Mutating an antibody Fv against a nuclear transport factor 2 family protein

The target, a nuclear transport factor 2 family protein from Alphaproteobacteria: MMSQKELRDFFFDVLEGRDTSGFEASVHEDFIYIRETEMFTRDEFRDEVLSEFVNGTMVSSDLRVVFENEKVIILDANVTRGEAYVKITLCCMKKDGQLWRQMMTLDEIPRA

The starting antibody Fv: VH: QVQLQESGPGLVKPSQTLSLTCTVSAYSDIDGKYNNWIRQHPGKGLEWIGYIRNKDRTVYNPSLKSRVTISRDTSKNQFSLKLSSVTAADTAVYYCARDLDDETAFSWGQGTTLTVSS VL: DIQMTQSPSSLSASVGDRVTITCRASQNVLEFLAWYQQKPGKVPKPLIYSASNLESGVPSRFSGSGSGTDFTLTISSLQPEDVATYFCHQGLGRVDTFGAGTKLELK

The site combines a largely charged helical face (including Gln4, Lys5, Glu6, Arg8, Asp9, Phe12 and Asp13) with a strand running from Arg64 to Glu68. Antibody residues are marked heavy or light and numbered sequentially along each chain; all others belong to the target. Every structure and outcome here comes from prediction, not from measurement. Each variant is built on and compared with the baseline, the best design so far.

What happens with heavy R57K and light L92V? Heavy Arg57 forms a salt bridge with target Asp13, and light Leu92 rests against Arg8 and Val65. Predicted binding is improved, and both mutations enter the baseline. Heavy Lys57 keeps the bridge and also reaches Asp19 and Ser21, while light Val92 preserves the packing. The added polar contacts may help, but neither mutation is tested alone.

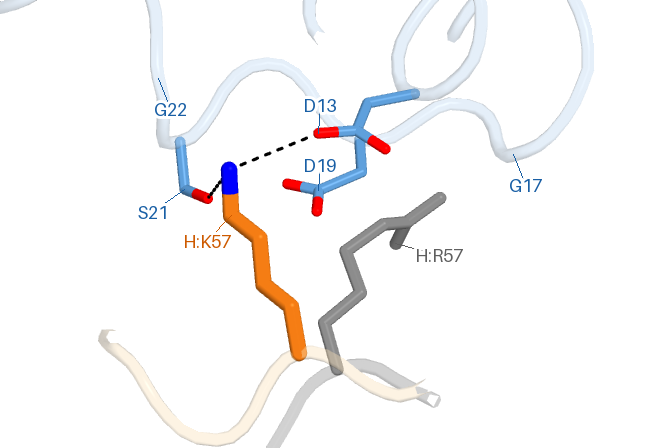
Heavy R57K near target Asp13, Asp19 and Ser21, with the old side chain gray, the new one orange and target residues blue. The close-ups each come from a single predicted structure, whose polar contacts are dashed; a bond that most other predictions lack is treated as absent in the text.

How does heavy Y34H/Y51R/D102Q with light N28S fare? Heavy Tyr34 lies against Lys5, Glu6 and Asp9 and hydrogen-bonds to Asp9, which heavy Tyr51 grazes. Heavy Asp102 has no stable partner, and light Asn28 bonds to the Val66 backbone. This is a far poorer predicted binder. Heavy His34 keeps the hydrogen bond but packs only against Lys5, heavy Arg51 puts positive charge near that lysine, and light Ser28 loses the backbone bond. Any of these could contribute.

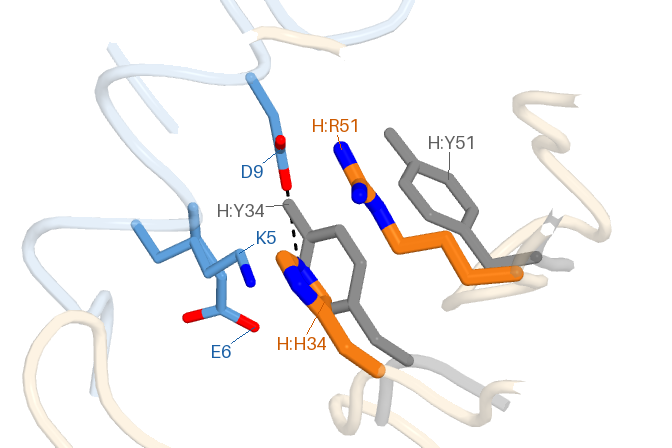
Heavy Y34H/Y51R with target Lys5, Glu6 and Asp9.

What about heavy Y51R/D102N with light D96G? Of the old residues, only heavy Tyr51 meets the target, lightly, at Asp9. Predicted binding is reduced. Heavy Arg51 now bridges to Asp9 and leans on Lys5, but heavy Tyr34 loses its Asp9 packing and heavy Arg53 its bridge to Asp13. The new charge pair may come at its neighbors' expense.

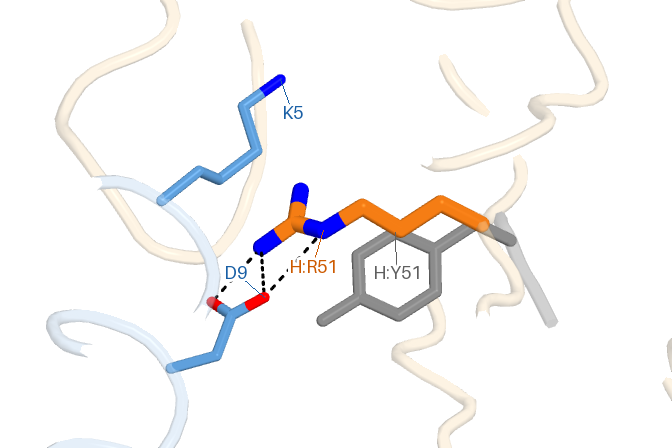
Heavy Y51R with target Lys5 and Asp9.

What follows from heavy D102M and light N28L/D96Y? Neither aspartate has a lasting contact, while light Asn28 bonds to the Val66 backbone. Predicted binding is greatly reduced. The leucine side chain cannot make that bond, and although light Tyr96 hydrogen-bonds to Lys5, heavy Asp99 loses its salt bridge there. The exchange appears unfavorable.

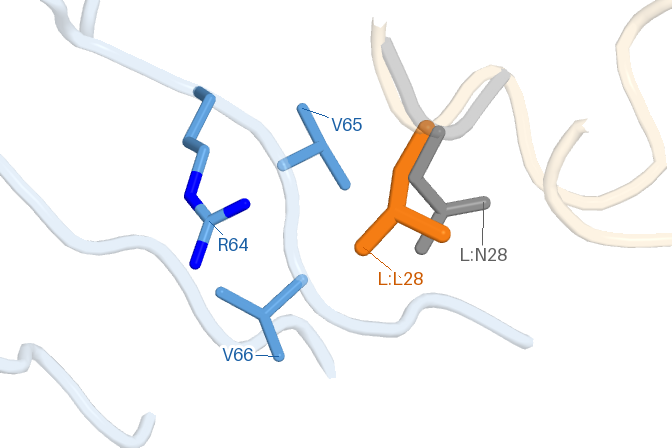
Light N28L with target Arg64, Val65 and Val66.

How do heavy Y51L and light Q27R/R94S affect the design? Heavy Tyr51 grazes Asp9, and light Gln27 lies against Arg64. Light Arg94 packs against Phe12, bonds to its backbone and pairs with Asp13. The variant is a much poorer predicted binder and cannot be placed reliably on the target. Losing those arginine contacts and adding positive charge near Arg64 are plausible causes.

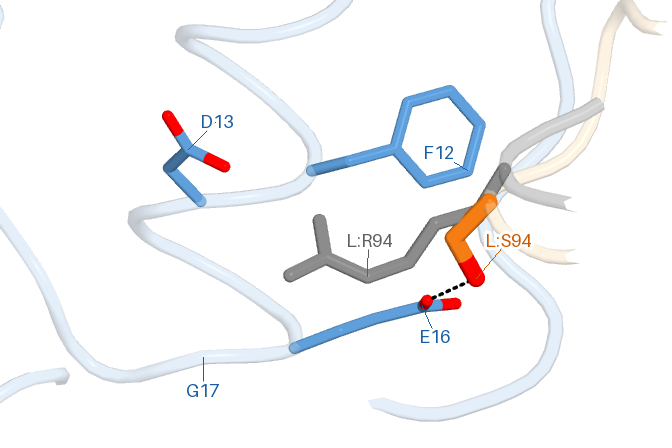
Light R94S with target Phe12, Asp13 and Glu16.

What is the effect of heavy D99Q with light G91D/R94L/D96S? Heavy Asp99 pairs with Lys5, light Gly91 brushes Lys5 and Arg8, light Arg94 holds Phe12 and Asp13, and light Asp96 has no regular partner. Predicted binding is sharply reduced. Light Asp91 takes over the Lys5 bridge, while light Leu94 retains Phe12 packing without the polar bonds. Hydrophobic contact alone may be insufficient there.

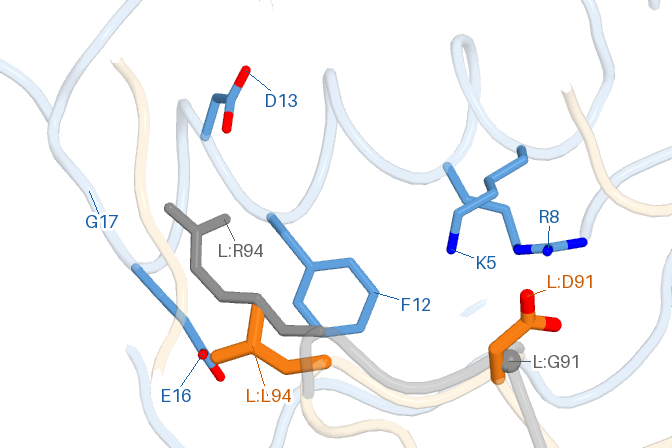
Light G91D/R94L with target Lys5, Arg8, Phe12 and Asp13.

What do heavy Y34R and light D96G do? Heavy Tyr34 covers Lys5, Glu6 and Asp9, whereas light Asp96 makes no consistent contact. The result is a far poorer predicted binder, with no trustworthy model of the complex. Light D96G appeared earlier with a milder loss, so suspicion falls on replacing the aromatic ring with a positive charge beside Lys5.

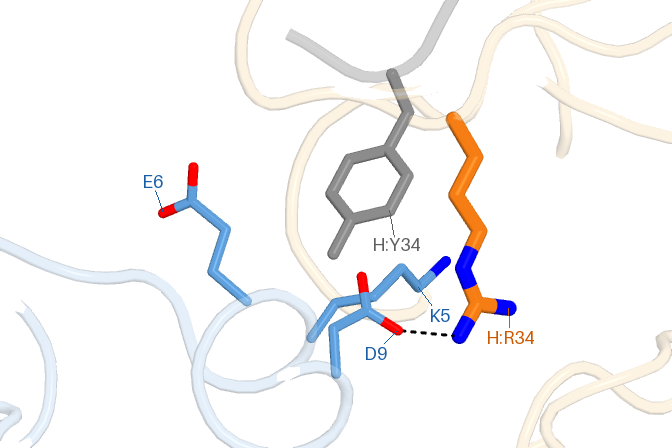
Heavy Y34R with target Lys5, Glu6 and Asp9.

How does heavy Y34R/D99Y with light L30F/R94L compare? Heavy Tyr34 and heavy Asp99 both engage Lys5, light Leu30 sits on Val65, Phe67 and Glu68, and light Arg94 holds Phe12 and Asp13. Predicted binding is greatly reduced, and the binding orientation is uncertain. Four contacting residues change together, so none can be singled out.

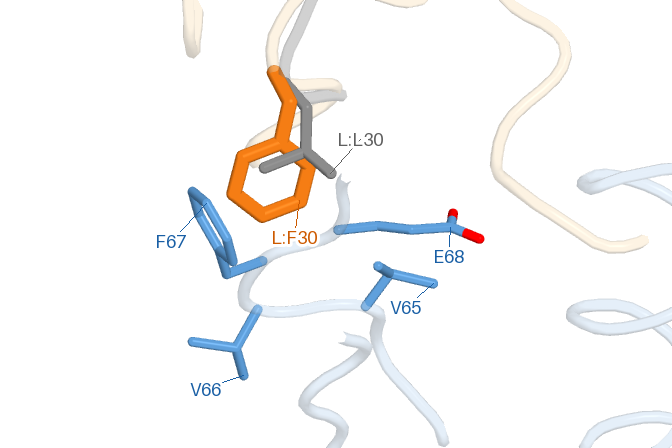
Light L30F, with the variant laid onto the baseline's pose, beside target Val65, Phe67 and Glu68.

What comes of heavy Y51R with light N28W/L30T/R94V? Heavy Tyr51 and light Arg94 face the helix, while light Asn28 and light Leu30 hold the strand. This is a much poorer predicted binder, for which no dependable placement emerges. Disturbing both halves of the site may leave too little to anchor the antibody.

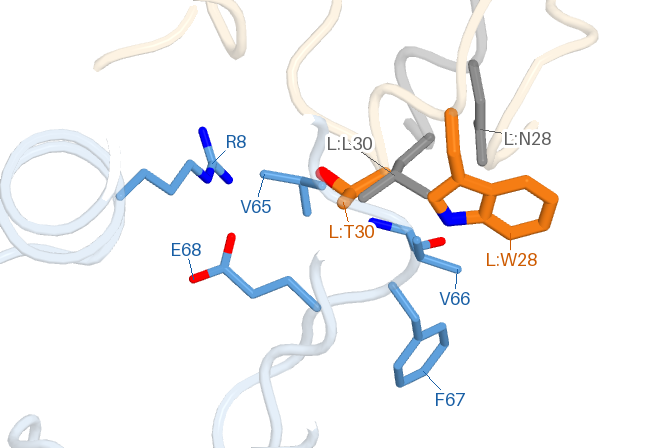
Light N28W/L30T with target Arg8 and Val65 through Glu68.

What does light F32Y/G91D/G93T change? All three old residues make only glancing contact: light Phe32 with Gln4, Arg8 and Glu68, light Gly91 with Lys5 and Arg8, and light Gly93 with Phe12. The variant is a better predicted binder and becomes the baseline. Light Tyr32 hydrogen-bonds to Gln4, Arg8 and Glu68, light Asp91 makes backbone hydrogen bonds with Lys5 and Arg8, and light Thr93 packs against Phe12. These gains seem to outweigh losses that include the heavy Asp99 bridge to Lys5.

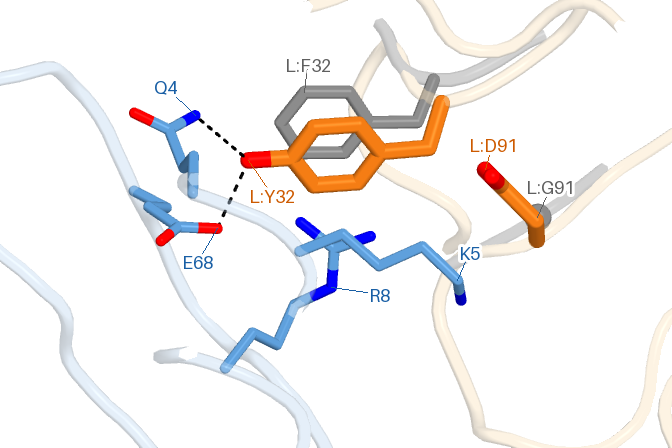
Light F32Y/G91D with target Gln4, Lys5, Arg8 and Glu68.

What if heavy K57R and light D91G/T93G restore three starting residues? Heavy Lys57 contacts Asp13 and Ser21, light Asp91 bonds with Lys5 and Arg8, and light Thr93 touches Phe12. Predicted binding is essentially unchanged, and the baseline stays. All three restored residues make only faint contact, but heavy Asp99 regains Lys5. Light Tyr32 remains, suggesting that its hydroxyl supplies much of the preceding gain.

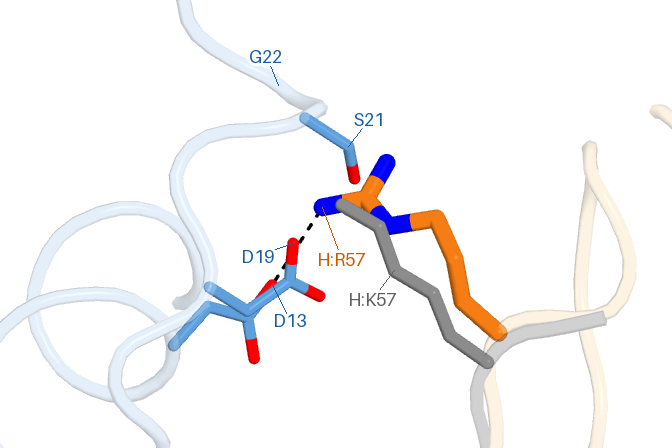
Heavy K57R with target Asp13, Asp19 and Ser21.

How does heavy K57R fare alongside light E55Q/V92L/T93S? Heavy Lys57 contacts Asp13 and Ser21, light Val92 meets Arg8 and Val65, and light Thr93 meets Phe12; light Glu55 has no stable partner. Predicted binding is greatly reduced. Heavy Arg57 is well connected here, but light Leu92 lacks the backbone bond to Arg8 and light Ser93 leaves Phe12. The contacts explain this poorly, since similar losses were tolerated in the previous variant.

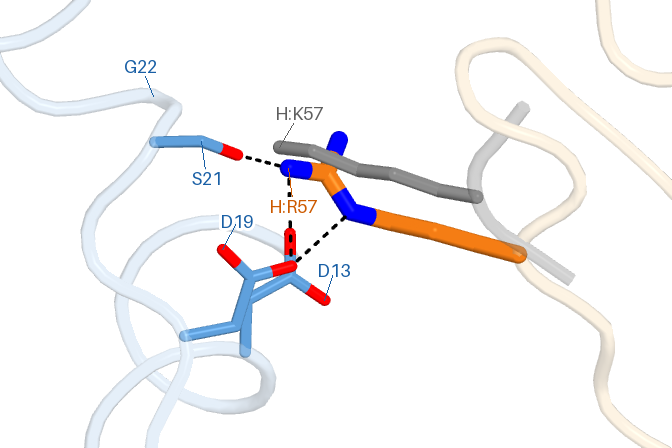
Heavy K57R beside target Asp13, Asp19, Ser21 and Gly22.

What results from heavy K33G/R53F with light E31N/L33F? Only heavy Arg53 consistently touches the target, bridging to Glu6 and Asp13. Predicted binding is improved, and all four mutations are carried forward. Heavy Phe53 packs against Glu6, heavy Tyr51 gains a hydrogen bond to Asp9, and heavy Asp99 and heavy Asp102 engage Lys5. The heavy loops may settle better despite the lost bridges, though no single mutation can be credited.

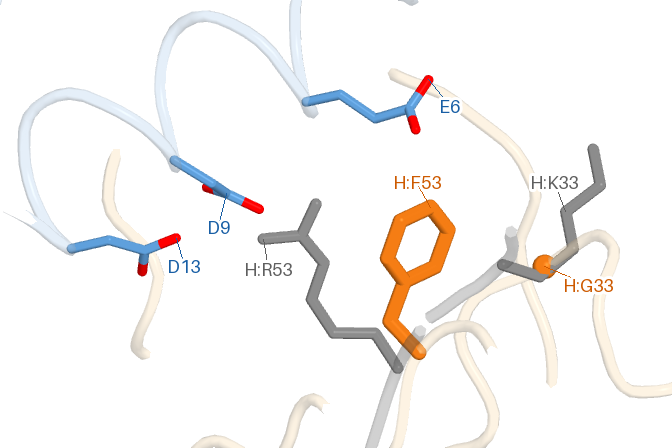
Heavy K33G/R53F with target Glu6, Asp9 and Asp13.

What about heavy D99S with light D91P/R94K? Both aspartates form salt bridges with Lys5, and light Arg94 lies across Asp9, Phe12 and Asp13. This is a far poorer predicted binder. Light Lys94 reproduces the arginine's contacts, but neither heavy Ser99 nor light Pro91 can pair with Lys5. Removing both acidic partners is a likely cause, along with bridges lost by heavy Lys57 and heavy Asp102.

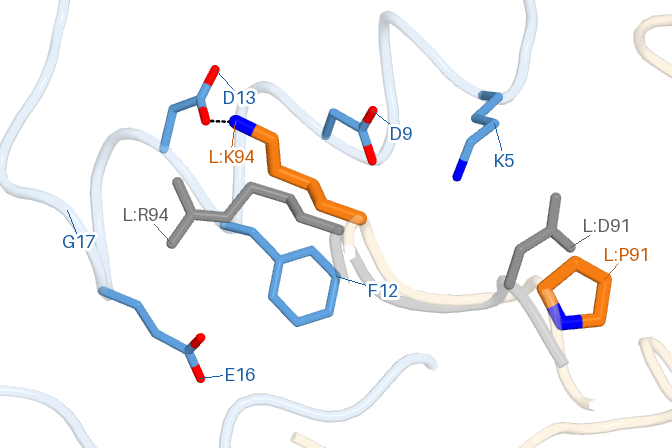
Light D91P/R94K with target Lys5, Asp9, Phe12 and Asp13.

Where do heavy F53R and light E55Q/D91G/V95P lead? Heavy Phe53 rests on Glu6 and light Asp91 engages Lys5 and Arg8, while light Glu55 and light Val95 lack regular contacts. Predicted binding is sharply reduced. Heavy Arg53 bridges to Glu6, but light Gly91 cannot pair with Lys5, and light Arg94 trades its Phe12 packing and Asp13 bridge for a bridge to Asp9. Light D91G was tolerated in another combination, so one possibility is that proline reshapes the loop.

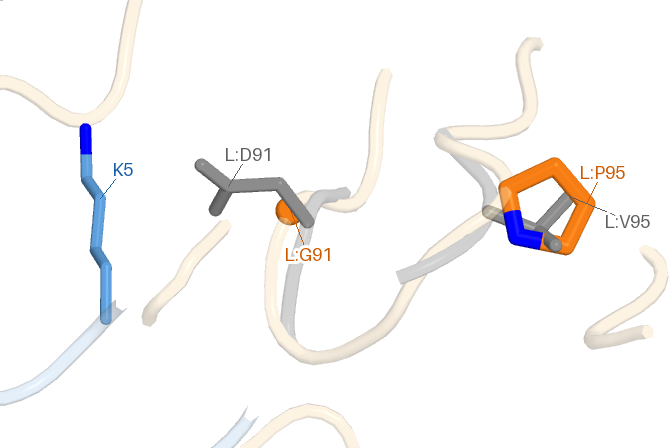
Light D91G/V95P with target Lys5.

How does the design respond to heavy D102E and light T93V? Heavy Asp102 now touches Lys5 and pairs with Arg8, and light Thr93 lies against Phe12. The variant is a poorer predicted binder. The longer heavy Glu102 meets Gln4 instead, and although light Val93 keeps Phe12, light Arg94 loses it. Even conservative mutations appear able to misalign these contacts.

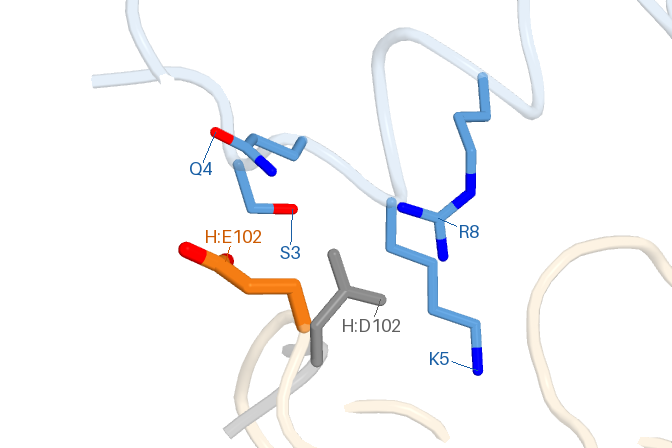
Heavy D102E with target Gln4, Lys5 and Arg8.

What happens with light L30N/Y32F? Light Leu30 covers Val65 and Phe67, and light Tyr32 hydrogen-bonds to Gln4, Arg8 and Glu68. Predicted binding is greatly reduced. Light Asn30 swaps hydrophobic packing for a bond to the Val66 backbone, while light Phe32 still packs but has no hydroxyl for hydrogen bonding. Both losses may matter.

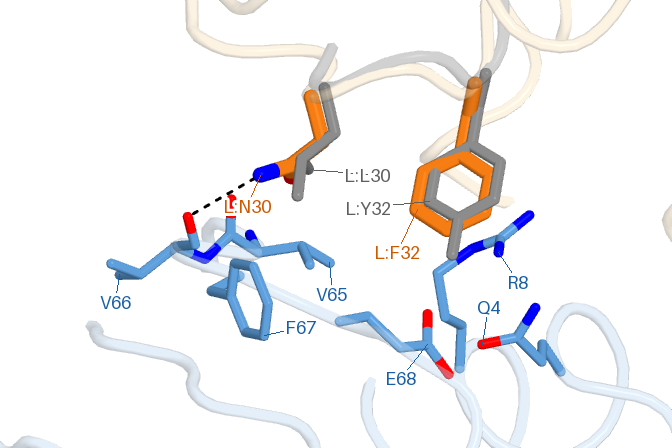
Light L30N/Y32F with target Gln4, Arg8, Val65, Phe67 and Glu68.

The best design overall carries heavy K33G/R53F/R57K and light E31N/F32Y/L33F/G91D/L92V/G93T. It is a far better predicted binder than the starting antibody, and its interface is modelled with confidence.

Its sequence: VH: QVQLQESGPGLVKPSQTLSLTCTVSAYSDIDGGYNNWIRQHPGKGLEWIGYIFNKDKTVYNPSLKSRVTISRDTSKNQFSLKLSSVTAADTAVYYCARDLDDETAFSWGQGTTLTVSS VL: DIQMTQSPSSLSASVGDRVTITCRASQNVLNYFAWYQQKPGKVPKPLIYSASNLESGVPSRFSGSGSGTDFTLTISSLQPEDVATYFCHQDVTRVDTFGAGTKLELK

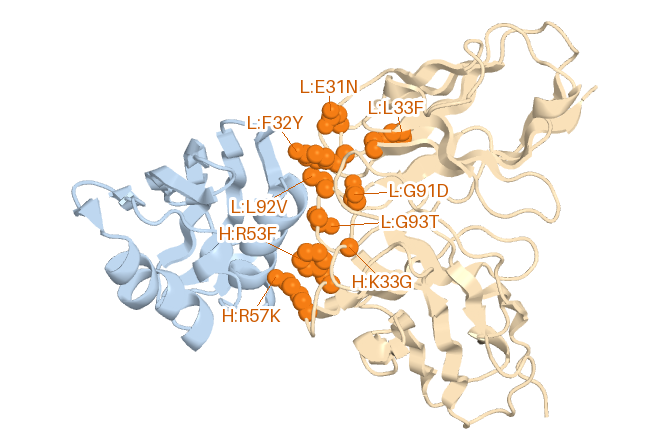
The whole final complex, with the target pale blue, the antibody pale orange and side chains that differ from the start as orange spheres.

The predictions favor a tyrosine at light 32, where one hydroxyl can link Gln4 and Arg8 on the helix with Glu68 on the strand. They also favor acidic partners for the target's Lys5 and Arg8, supplied by heavy Asp99, heavy Asp102 and light Asp91. Around Glu6 and Asp9, the preferred design uses aromatic rings at heavy 34, 51 and 53, while Asp13 takes positive partners in light Arg94 and heavy Lys57. Light Leu30 and light Val92 cover the strand's hydrophobic patch, and light Thr93 joins light Arg94 on Phe12.

The predictions disfavor combinations that replace heavy Tyr34, heavy Tyr51, light Asn28, light Leu30 or light Arg94, remove both acidic partners of Lys5, or put proline at light 91 or 95. These lessons come from grouped mutations, so each is tentative for any one position. Across the variants, a new salt bridge is no guarantee of better predicted binding when the contacts around it are disturbed.